Student: The target is an actinomycete RNA polymerase sigma-70 factor, or possibly one domain of it: MREARFRALYADTYDDVLRFAQRRVDHSHAEDVVADAFLVAWRRFAEAPHRDDDLRAWLFGVARNCLLNARRGADRRSALAVRLADADPVVDPVPDLRLDLAAAWKRLSPAEQEALALAVFEDLTSAQAARVIGISATAYRLRLLRARRALRRHLEPAALPILDLRENPS

The starting design is a 78-residue minibinder: MSEKSFAERLQELVDEYQSEAPDAETRRERRRLRRRFHRRMKALAEEAMPNMPPHSRANIALKLLAAYLRMFDDDDDD

Where do they meet?

Tutor: The binder's third helix lies against a hydrophobic target surface that includes Leu101, Trp105, Val120 and Phe121. Its second helix meets target Asp123, and its acidic tail runs along target Arg148, Arg149 and Arg152. Every structure and binding effect here is computed, not measured.

Student: After Q11F and D73N, does the binder bind more or less avidly?

Tutor: Apparently neither; predicted binding is about the same. Gln11 grazes target Leu163, whereas Phe11 rests against target Arg166. Position 73 only skims target Arg152 either way. The starting design remains our template, the one that receives the next mutations.

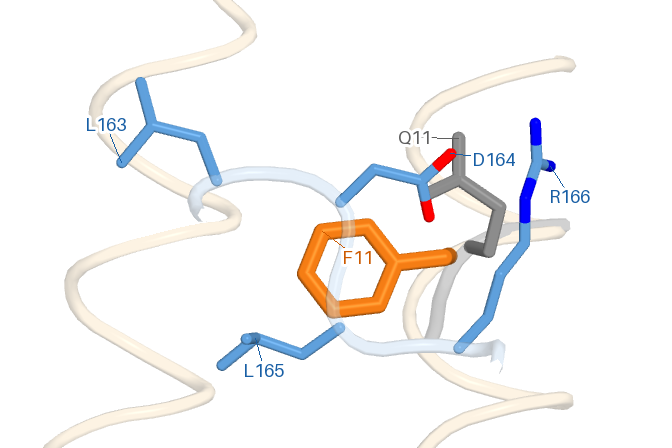
Q11F near target Leu163 and Arg166, with the old side chain gray, the new one orange and target residues blue. In every panel, a dashed line is a polar contact in that particular model; the discussion ignores those that don't recur across predictions.

Student: What are A58K and F72M likely to do to binding?

Tutor: Diminish it, the prediction says, so the template stays. Position 58 still meets target Ala85, and 72 still meets target Arg148 and Arg152, although binder Asp78 leaves target Leu144. These contacts explain little.

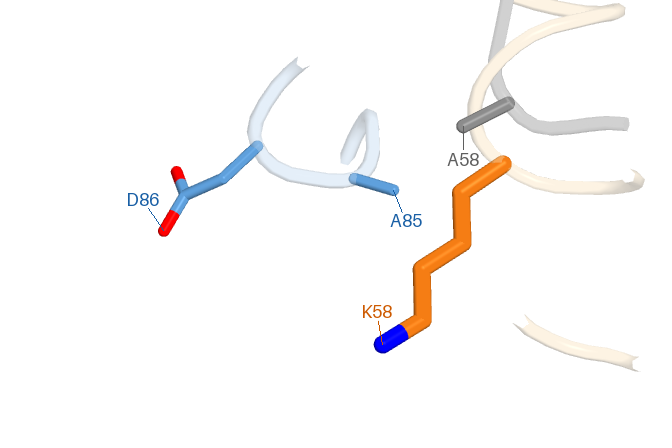
A58K beside target Ala85 and Asp86.

Student: Does the Q11M, L65K, D73A variant still hold onto the target as well?

Tutor: No, it is predicted to hold far less well, and is dropped. No reliable pose emerges. Leu65 normally nestles against target Leu101, Trp105 and Leu151, where burying a charge would probably be costly. The other two positions have little contact to lose.

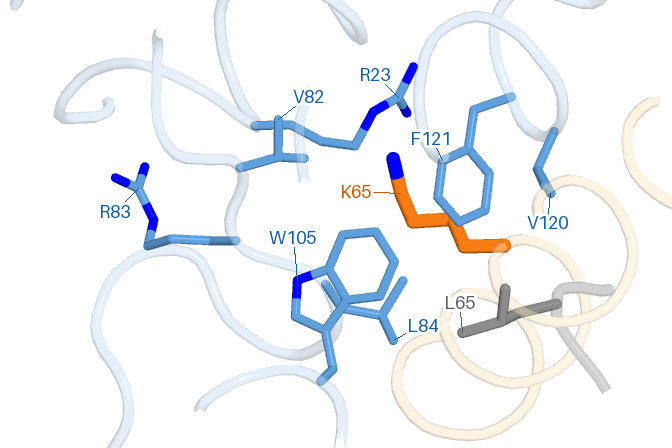
L65K laid onto the earlier pose, near target Trp105, Val120 and Phe121.

Student: In which direction do R39G, K42E and E46S push binding?

Tutor: Sharply downward in the prediction, so none is kept. Gly39 loses arginine's salt bridge to target Asp123, and Glu42 brings a negative charge beside that same aspartate. Together these may outweigh removing Glu46's repulsion with target Asp16.

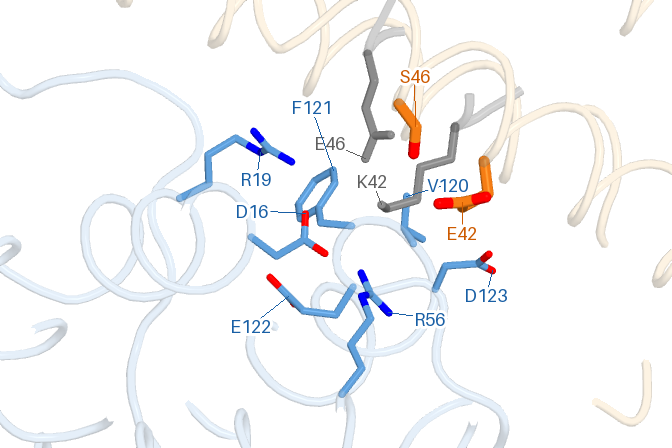
K42E and E46S near target Asp16, Arg56 and Asp123.

Student: After R35V, A58K and L62Y, is binding more or less avid?

Tutor: Far less, as modelled, so the template stands. Tyr62 keeps leucine's contacts with target Leu84, Leu101 and Ala102, adding Ala85 and Arg98. Lys58 moves from target Ala85 to Asp86, and Val35 loses a faint touch on target Thr125. The larger side chains may crowd this patch.

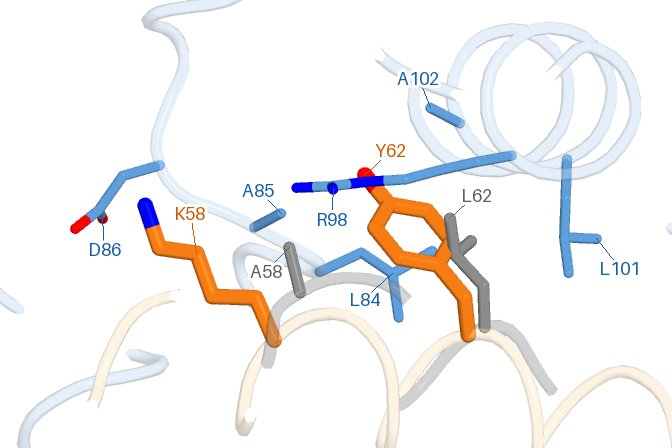
L62Y and A58K among target Leu84, Asp86, Arg98 and Leu101.

Student: What are K4R, A61Q and F72Y likely to do?

Tutor: Enhance predicted binding, and this design becomes the template. Position 4 makes no lasting contact, Gln61 meets target Phe121 as alanine does, and Tyr72 retains target Arg148 and Arg152. Binder Lys42 gains a salt bridge to target Asp16, which may help, but no single mutation can be credited.

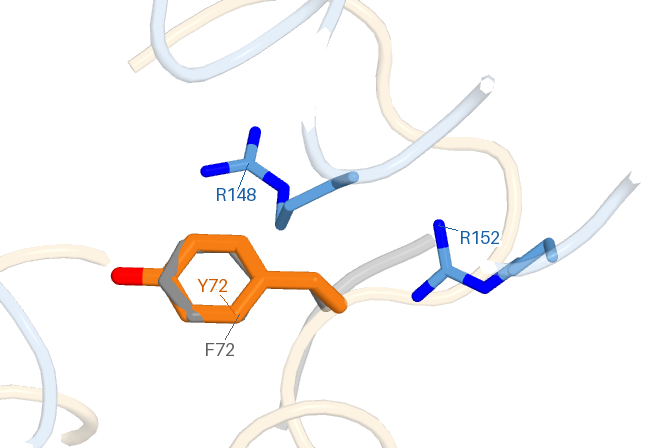
F72Y beside target Arg148 and Arg152.

Student: Does the L69Q, D76N, D78H variant hold on as well as this new template?

Tutor: No, its computed hold is weaker, so it is set aside. Gln69 hydrogen-bonds to target Arg148's backbone but gives up leucine's contact with target Leu151. The tail sheds two negative charges and Asp78's salt bridge to target Arg148. Either loss could matter.

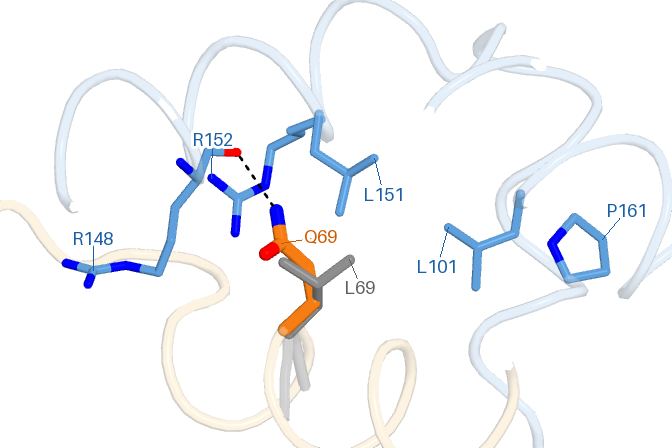
L69Q near target Arg148, Leu151 and Arg152.

Student: Which way do H55P and Q61D push binding?

Tutor: Downward, by prediction, so neither stays. Asp61 keeps target Phe121 and forms a salt bridge with target Arg23. However, Pro55 loses histidine's contacts with target Ala87 and Asp88, and its rigid ring may alter the start of the third helix.

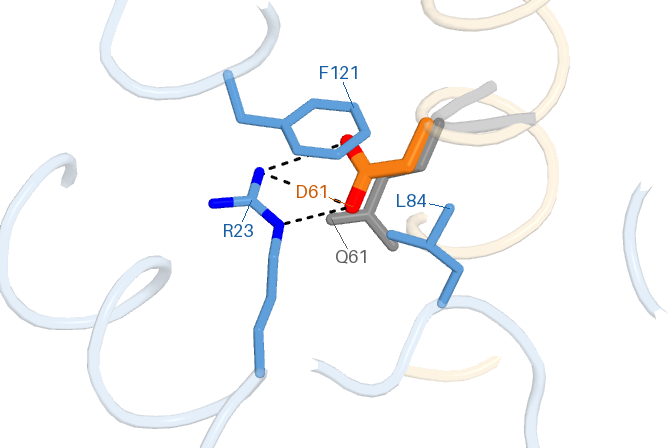
Q61D near target Arg23, Leu84 and Phe121.

Student: After R35K, A58F and R70E, does it bind more or less avidly?

Tutor: Much less avidly, the prediction suggests; the template is unchanged. Lys35 lacks Arg35's salt bridge to target Asp123, while position 70 stays peripheral. Phe58 reaches beyond target Ala85 to Leu84, Ala87 and Ala102, so extra contacts need not mean a better design.

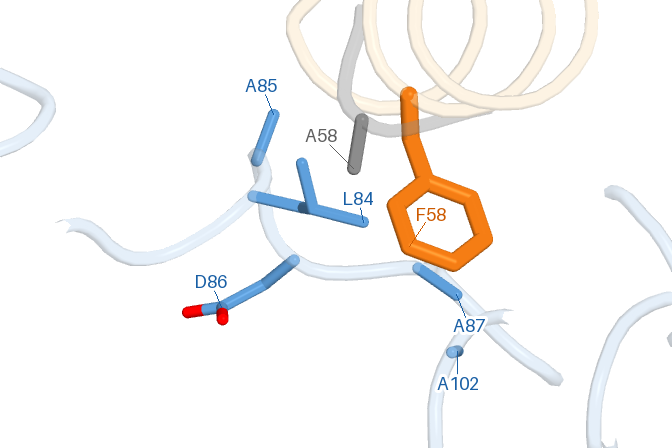
A58F among target Leu84, Ala85, Ala87 and Ala102.

Student: What's the likely effect of H38E, R39K and Q61M?

Tutor: Greatly diminished binding is expected, so they are discarded. The pose shifts, and Glu38 pairs with target Arg148, giving up histidine's hydrogen bonds to target Asp123 and the Val120 backbone. Those bonds may help position the binder. Met61 also leaves target Phe121, and Lys39 finds no steady partner.

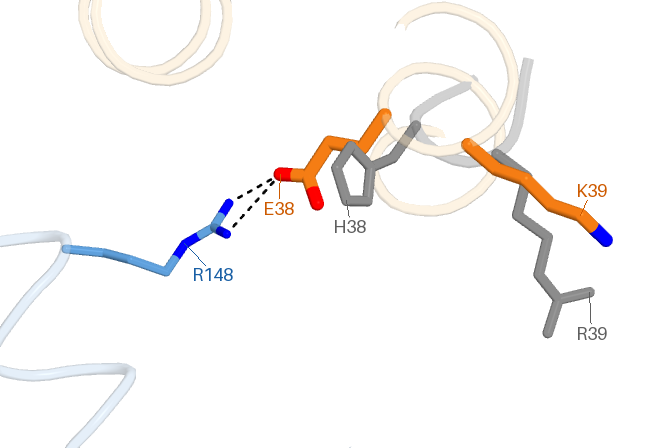
H38E and R39K with target Arg148, the old binder laid onto the new pose.

Student: Does the P50A, L65N variant hold on as well as before?

Tutor: No, far less well in the model, so the template stays. Asn65 abandons target Leu101, Trp105 and Leu151 for Phe121 and the Leu84 backbone, and the binder shifts. A polar amide probably suits leucine's greasy niche poorly. Ala50 loses only a glancing contact with target Arg19.

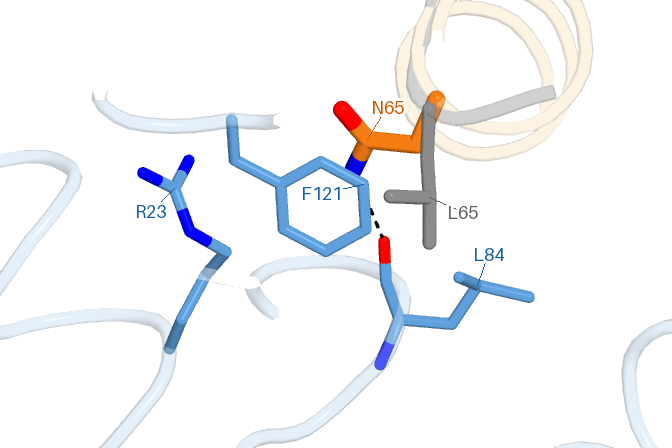
L65N near target Leu84 and Phe121, the old binder laid onto the new pose.

Student: In which direction do M49E and Q61S push binding?

Tutor: Nowhere much; predicted binding stays put, as does the template. Glu49 turns a slight contact with target Arg19 into a salt bridge, perhaps offset by the cost of shedding water. Ser61, though smaller, still touches target Phe121.

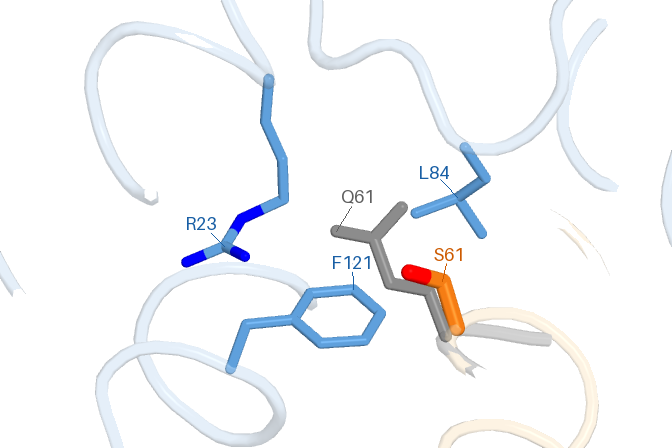
Q61S near target Arg23, Leu84 and Phe121.

Student: After A58Y, L65F and D76T, is binding more or less avid?

Tutor: Far less, by prediction, and none carries forward. With no trustworthy pose, the cause is uncertain. Phenylalanine may fit poorly in Leu65's space beside target Trp105, or Tyr58 may crowd target Ala85.

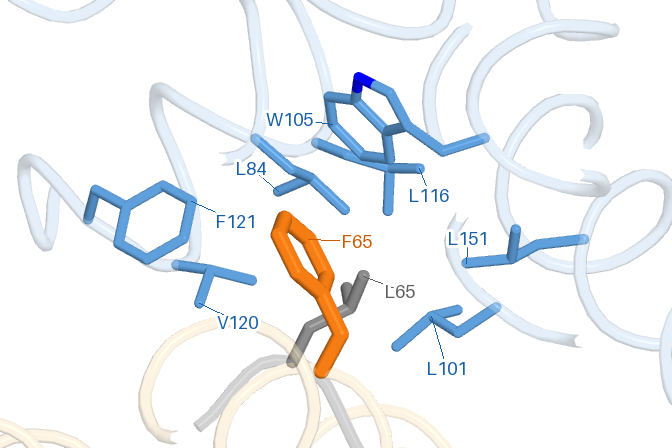
L65F among target Leu101, Trp105, Phe121 and Leu151.

Student: What are N59H and L69F likely to do?

Tutor: Greatly diminish computed binding, so both are dropped. Again the binder's placement is uncertain. In the template, Asn59 meets target Arg98, and Leu69 lies against target Arg148 and Leu151; a ring might be awkward at either spot.

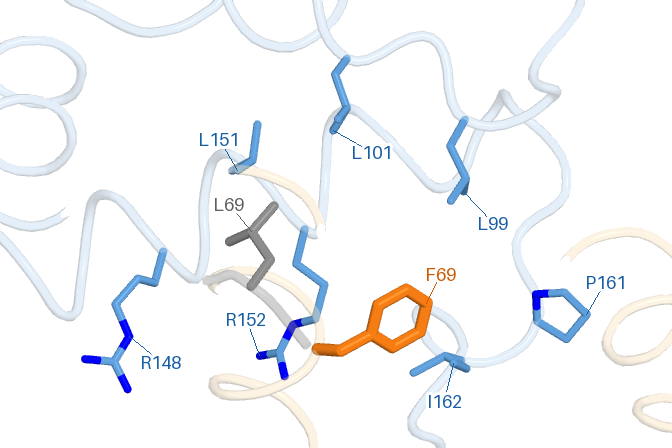
L69F near target Arg148, Leu151 and Arg152.

Student: Does the E8Y, L64N variant keep its hold?

Tutor: No, its predicted hold is much weaker, and the template stands. Tyr8 gains contact with target Arg166, but Asn64 only brushes target Val120, where leucine covers both Val120 and Phe121. Losing that hydrophobic cover is the likelier cause.

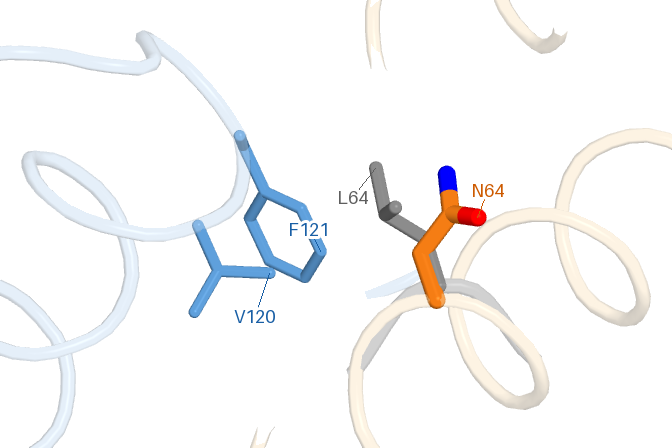
L64N beside target Val120 and Phe121.

Student: Which way do E3L and K42R push binding?

Tutor: Upward in the prediction, and both join the template. Arg42 keeps lysine's salt bridge to target Asp16 and adds packing against target Phe121 and a hydrogen bond to its backbone, despite remaining near target Arg56. Arginine's broad, hydrogen-donating tip plausibly helps. Position 3 has no steady contact, but binder Leu10, Gln11 and Lys63 gain contacts with target Leu165, so the credit is uncertain.

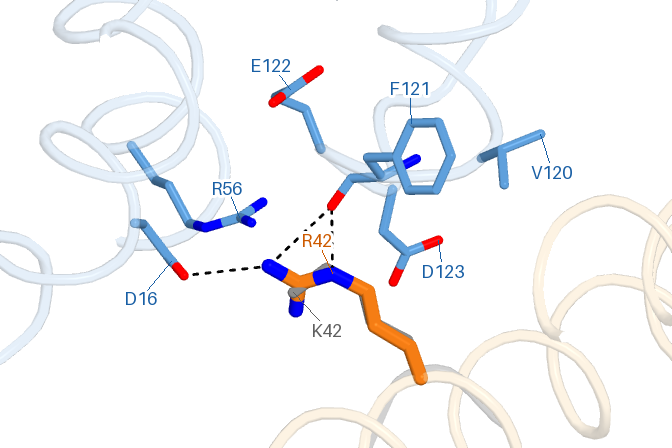
K42R among target Asp16, Arg56, Phe121 and Asp123.

Student: Which design is best overall?

Tutor: The one carrying E3L, K4R, K42R, A61Q and F72Y, predicted to bind far better than the start, with a confidently modelled interface: MSLRSFAERLQELVDEYQSEAPDAETRRERRRLRRRFHRRMRALAEEAMPNMPPHSRANIQLKLLAAYLRMYDDDDDD

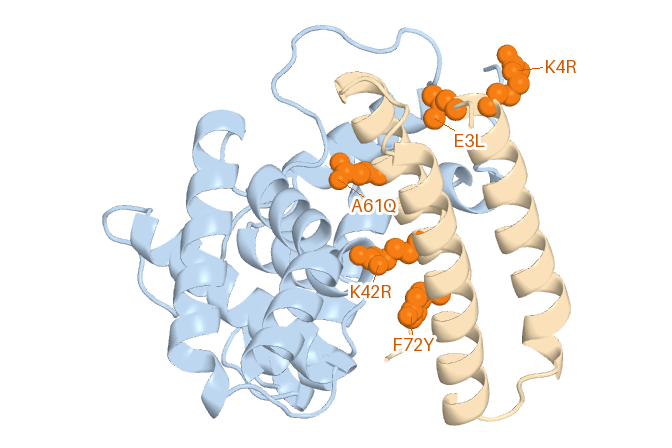
The final complex, with the target pale blue, the binder pale orange and the mutated side chains as orange spheres.

Student: What does this target want from a binder?

Tutor: The mutations come in groups, so each preference is an inference. The predictions favor leucines at binder positions 62, 64, 65 and 69, covering the target's hydrophobic surface. They favor His38 hydrogen-bonding to target Val120 and Asp123, a positive residue at 42, best seen with arginine, reaching target Asp16, and an aromatic residue at 72 followed by an acidic tail along the target's arginines. Glutamine or serine suits position 61.

They argue against bulk at binder position 58, proline at 55, negative charge at 38 or 42, polar residues at 64, 65 or 69, and aromatic rings at 62, 65 or 69.